Researcher: A phenylalanine on a strand, with isoleucines and lysines nearby, marks this site on large ribosomal subunit protein uL24c from Pyropia yezoensis.

The target sequence is: MKGPSKTTKNNTKIKLKKGDLVQVISGSDKTKTGEIIAIIYKTNKVIVKGINLKVKHKKPQQEGETGEIIKFEAPIHTSNVMLFSEQNNIASRSSVIINDKGQKIRKLKKTGELIK

The starting minibinder, 66 residues long, is: GEDDMPVSPSELLEEARRTLRVLREEGYSEENLRAAMTYILSEVFEPGVRTKREVRRALREFLEEQ

How do they meet?

Modeller: That phenylalanine is target F72. The binder's second helix lies across it and reaches target I70 and K56, while the third helix meets target A38, I40 and Y41. All structures and outcomes here are computed rather than measured, and may be mistaken.

Researcher: Does L41Y strengthen the binder's predicted hold on the target?

Modeller: Yes, it strengthens predicted binding, and this variant becomes the reference, the design that further substitutions build on and are compared with. In the second helix, both leucine and tyrosine rest against target I70 and F72. An aromatic ring may cover that hydrophobic pair well, though the unchanged partners leave the reason open.

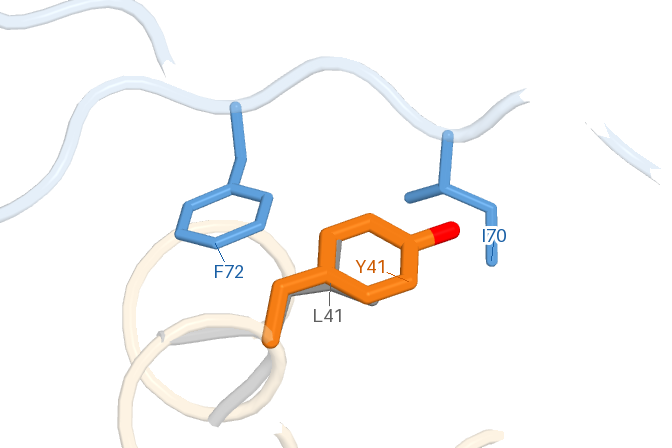
L41Y beside target I70 and F72, with the old side chain gray, the new one orange and target residues blue. Here and below, any dashes link polar atoms that lie close in one sampled model; the text goes by what most predictions agree on, which may be fewer bonds.

Researcher: Should I expect A35V+Y39Q+S42A to boost binding?

Modeller: No, expect a steep decline, with no reliable placement of the binder. In the reference's second helix, A35 grazes the target, Y39 lies against target I40, and S42 meets target F72 and A74. Losing the ring or the serine hydroxyl could be responsible, but their effects cannot be separated.

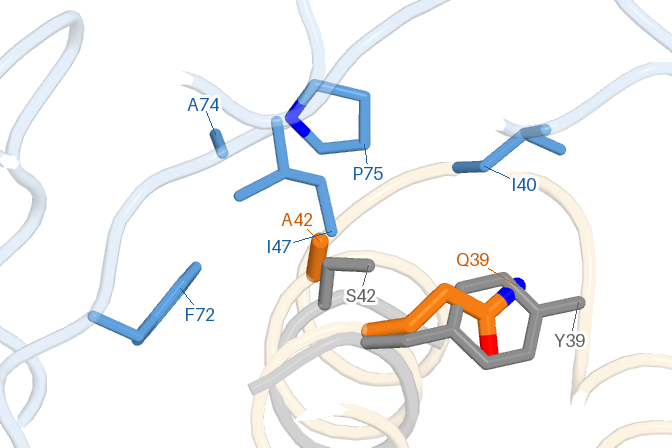
S42A and Y39Q with target I40, I47, F72, A74 and P75.

Researcher: Is the R17K+N32A+E65K variant predicted to bind more strongly?

Modeller: No, it appears to bind far more weakly, and its position is uncertain. Binder R17 starts near the similarly charged target K58, N32 hydrogen-bonds to target K18, and E65 leans on target Y41. Alanine cannot make that side-chain bond, and reversing the charge at 65 may suit this lysine-rich target poorly.

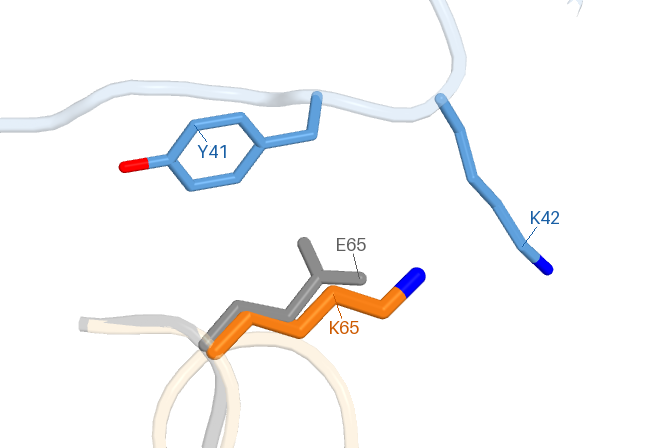
E65K laid onto the reference pose, near target Y41 and K42.

Researcher: Does A35I+E65Y+Q66Y tighten the modelled hold?

Modeller: No, predicted binding gets much weaker, and no dependable arrangement emerges. In the reference, A35 skims target I37, A38 and I47, E65 meets target Y41, and the terminal Q66 touches target A38 and hydrogen-bonds to the I39 backbone. Three bulkier side chains may crowd this stretch.

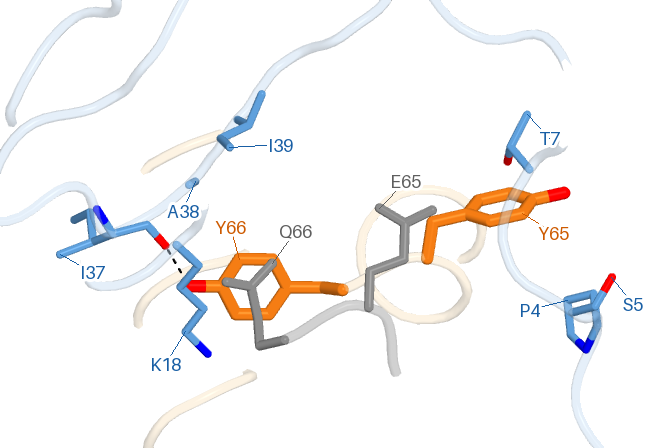
Q66Y and E65Y with target residues including K18, I37, A38 and I39.

Researcher: Should I expect a boost from N32Q+Y41I+Q66I?

Modeller: No, expect a large drop, with the new contacts unresolved. The substitutions alter the hydrogen-bond partner of target K18, remove the ring on target I70 and F72, and make the residue beside the target I39 backbone nonpolar. Any of these could contribute.

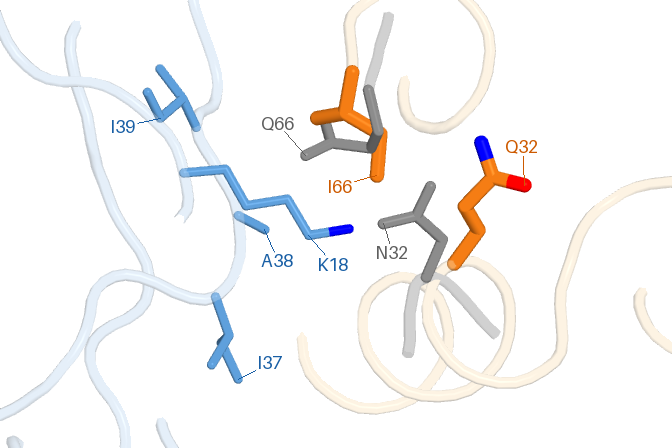
Q66I and N32Q with target K18, I37, A38 and I39.

Researcher: Is T38G+F62L+E65Q predicted to bind more strongly?

Modeller: No, it appears far weaker and finds no convincing fit. Binder T38, F62 and E65 normally rest on target E73, A38 and Y41, respectively. Glycine removes a side chain and tends to loosen helices, leucine offers less surface, and glutamine drops a charge, so several causes are plausible.

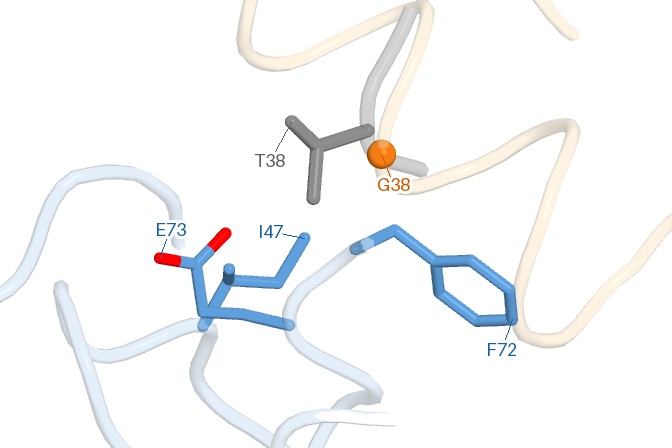
T38G laid onto the reference pose, with target I47, F72 and E73.

Researcher: Does P6E+A35V+P47E strengthen predicted binding?

Modeller: Yes, the predicted hold is stronger, and this becomes the reference. Binder positions 6 and 47 make no lasting target contact before or after. At 35, alanine's glancing touch becomes valine's packing against target I37 and A38. Filling that hydrophobic gap may help, but so may replacing the prolines, and A35V does not rescue the earlier variant containing it.

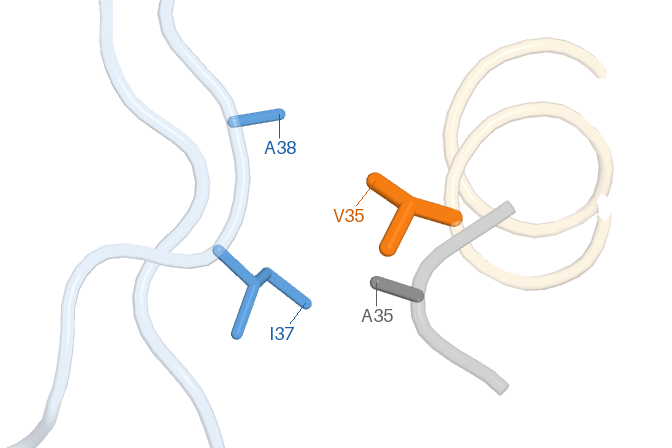
A35V beside target I37 and A38.

Researcher: Should I expect L63K to boost binding?

Modeller: No, expect little change, so the reference stays. Neither side chain at this third-helix position steadily touches the target. The binder shifts, bringing its Y39 against target I47 and its E46 against target K54 and F72, without an evident net benefit.

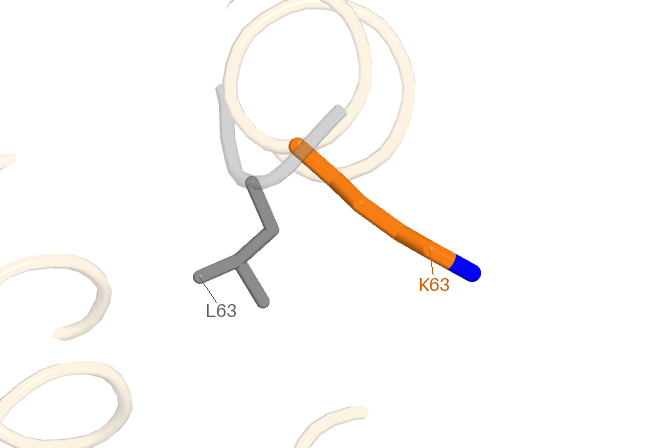
L63K, with no target residue close enough to draw.

Researcher: Is Y41F+S42Y+F45V predicted to bind more strongly?

Modeller: No, it appears to bind much more weakly. The new Y42 spreads over target F72, A74 and P75, but binder positions 41 and 45 both let go of target I70 and F72. The binder moves, and gains such as a salt bridge from its R34 to target E73 do not compensate. Extra bulk at 42 and less at 45 may unseat the helix.

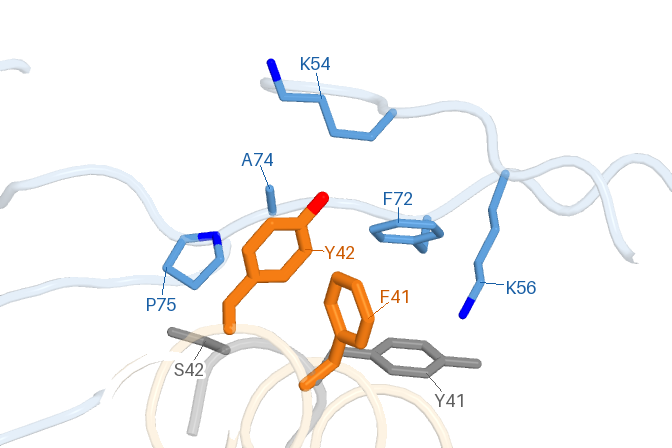
S42Y and Y41F, with the old binder laid onto the new pose, near target K56, F72, A74 and P75.

Researcher: Does Y39L improve the modelled hold?

Modeller: No, predicted binding gets weaker. Binder Y39 sits against target I40, whereas leucine only brushes I40 and I47. This lone substitution suggests that hydrophobic character is insufficient here without tyrosine's reach or shape.

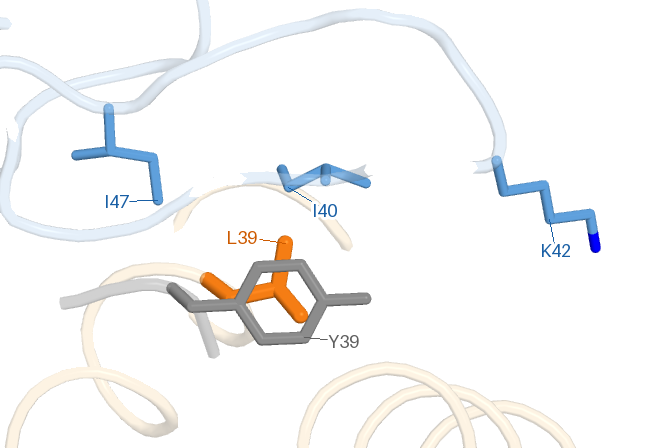
Y39L with target I40, K42 and I47.

Researcher: Should I expect N32Y+T38Y+E64T to boost binding?

Modeller: No, expect a sharp decline. Binder position 32 loses its hydrogen bond to target K18, while 64 stays out of contact. Position 38 moves from target E73 to F72, and binder S42 loses F72, perhaps displaced by the new ring. Added links from binder E46 to target K56 and binder E65 to the target Y41 backbone do not offset this.

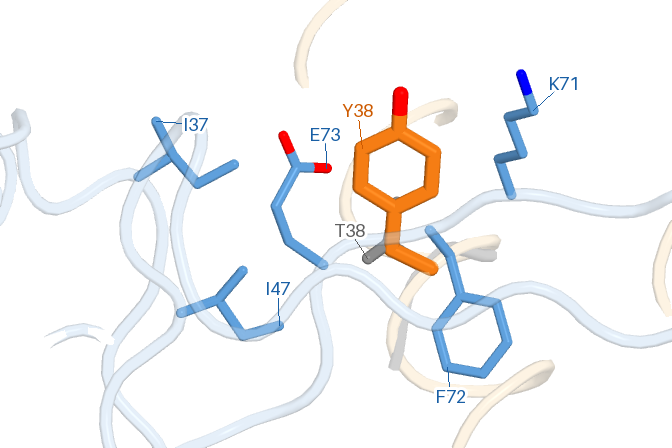
T38Y with target I37, I47, K71, F72 and E73.

Researcher: Is the E64W variant predicted to bind more strongly?

Modeller: No, it appears comparable and is not kept. The third-helix glutamate has no steady partner, while tryptophan reaches target K2. That end of the target may be too mobile to reward the contact.

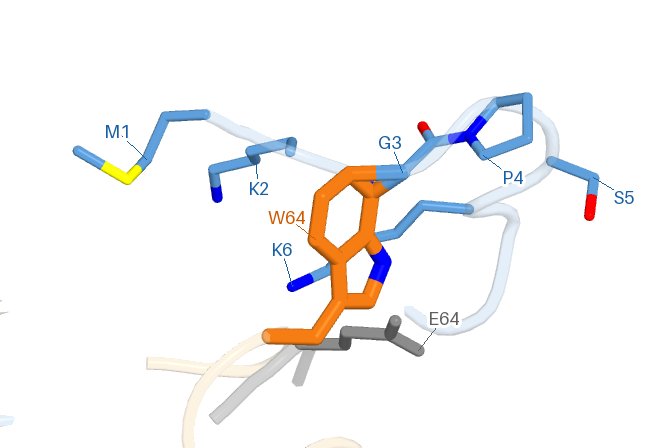
E64W beside target residues M1 through K6.

Researcher: Does E26D+F45D+E65K strengthen the predicted hold?

Modeller: No, predicted binding gets far weaker. Binder position 45 trades its packing on target K56, I70 and F72 for a salt bridge to K56. K65 scarcely reaches target Y41, and position 26 remains out of contact. The binder also shifts, and its S42 leaves target F72. Lost packing is a likely cause.

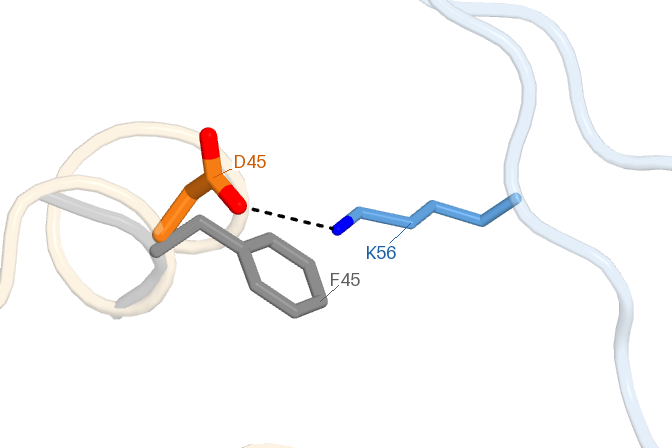
F45D near target K56, with the old binder laid onto the new pose.

Researcher: Should I expect F45D alone to boost binding?

Modeller: No, expect a large decline from this substitution by itself. Aspartate touches target K56 and pairs with its charge, but gives up the ring's contacts with target I70 and F72. The salt bridge seems a poor replacement for covering that hydrophobic surface.

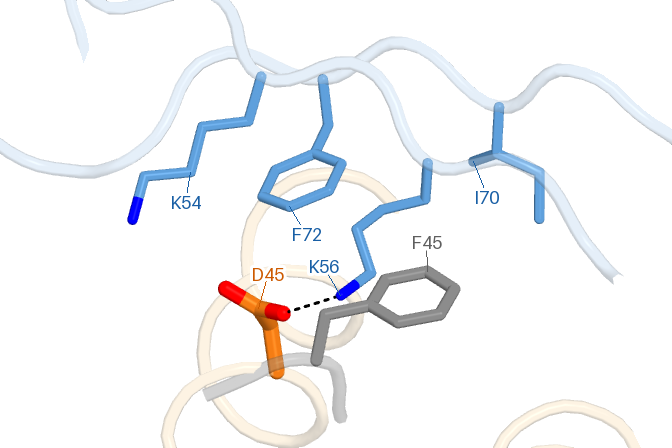
F45D with target K54, K56, I70 and F72.

Researcher: Is G27P+T38K+Y41W predicted to bind more strongly?

Modeller: No, it appears much weaker, which the contacts do not explain. Binder W41 retains target I70 and F72, and K38 keeps target E73 while adding a salt bridge to it and contact with F72. Position 27 stays off the target, though proline might strain that binder loop.

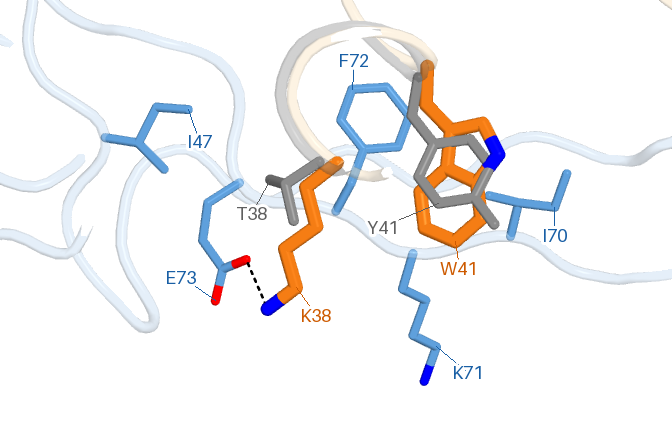
T38K and Y41W with target I47, I70, K71, F72 and E73.

Researcher: Does S29K+F45Y+E54R tighten the modelled hold?

Modeller: Yes, it strengthens predicted binding and becomes the reference. Y45 preserves the ring's contacts with target K56, I70 and F72. Neighbouring binder E46 now lies against target K54 and F72 and forms a salt bridge with K56, which may account for the gain. Positions 29 and 54 of the binder have no steady partners either way, but could contribute indirectly.

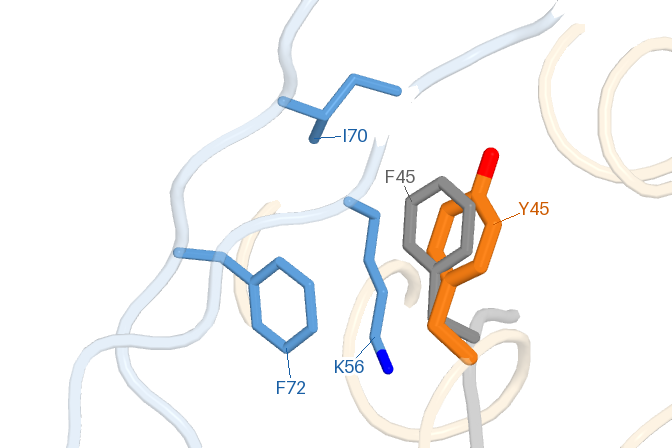
F45Y with target K56, I70 and F72.

Researcher: Should I expect a boost from T38N+Y41K+Y45F?

Modeller: No, expect about the same binding, so the reference stands. F45 keeps the tyrosine's partners, and K41 still meets target I70 and F72, presumably through its hydrocarbon stem. N38 adds target F72 and a hydrogen bond to the E73 backbone, while binder S10 bonds to target K58. Gains and losses may cancel.

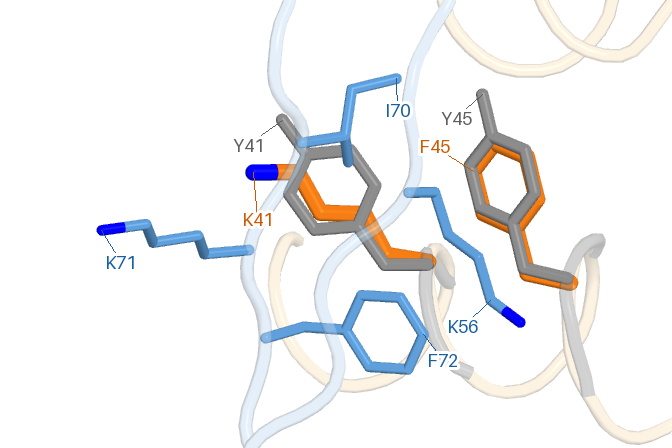
Y45F and Y41K with target K56, I70, K71 and F72.

Researcher: Is Y39A+Y45W+E61D predicted to bind more strongly?

Modeller: No, it appears to bind far more weakly. W45 retains target K56, I70 and F72, but A39 loses target I40, and the shorter D61 loses a salt bridge to target K42. Binder S42 and F62 also part from target F72 and I40, respectively. The two shortened side chains are plausible causes, although tryptophan cannot be cleared.

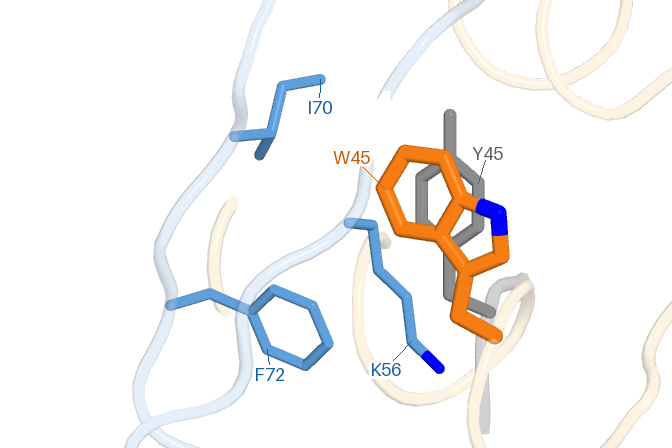
Y45W with target K56, I70 and F72.

Researcher: Does Y39F+Y45Q+E46Q strengthen predicted binding?

Modeller: No, the predicted hold gets much weaker, with no trustworthy bound arrangement. The binder loses a hydroxyl from the ring on target I40, the whole ring covering target I70 and F72, and the charge paired with target K56. Harm from losing that ring would agree with F45D, but is not isolated here.

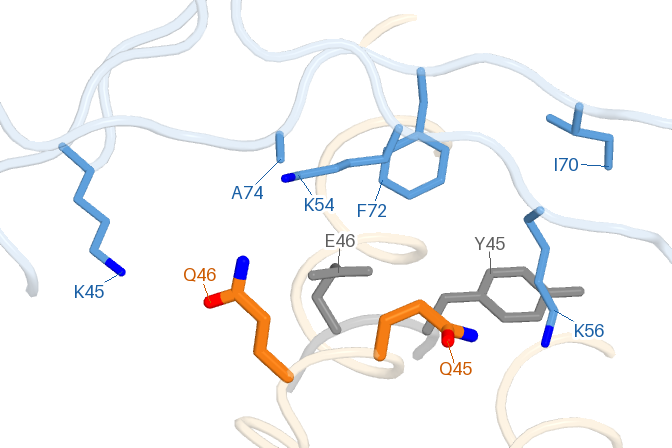
Y45Q and E46Q with target residues including K54, K56, I70 and F72.

Researcher: Which design comes out best overall?

Modeller: The one carrying L41Y, P6E+A35V+P47E and S29K+F45Y+E54R. It is predicted to bind far better than the start, with a confidently modelled interface.

Its sequence is: GEDDMEVSPSELLEEARRTLRVLREEGYKEENLRVAMTYIYSEVYEEGVRTKRRVRRALREFLEEQ

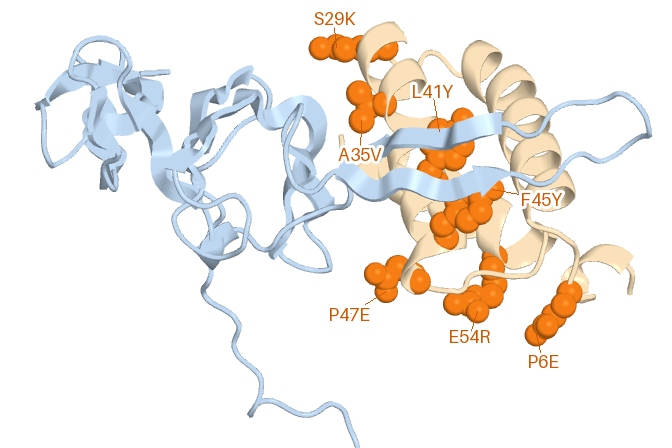
The final complex, with the target pale blue, the binder pale orange and side chains that differ from the start as orange spheres.

Researcher: What does this target want from a binder?

Modeller: The predictions favor a helix that covers target I70 and F72, with phenylalanine or tyrosine at binder position 45. Tyrosine beats leucine at binder 41, although lysine is tolerated there in one combination. They also favor tyrosine over leucine at binder 39, facing target I40.

With less certainty, since these positions change only in groups, they favor valine at 35 against target I37, compact polar residues at 38 and 42, and phenylalanine at 62 against target A38 and I40. Polar contacts surround this packing: binder E31, E46 and E61 pair with target K18, K56 and K42, respectively, binder N32 bonds to target K18, and binder E65 and Q66 bond to the target backbone.

The predictions argue against trading the ring at 45 for a charge or shortening 39, and more tentatively against bulky rings at 38 or 42 and lysine at 65. Added salt bridges do not rescue the variants that give up the central hydrophobic packing.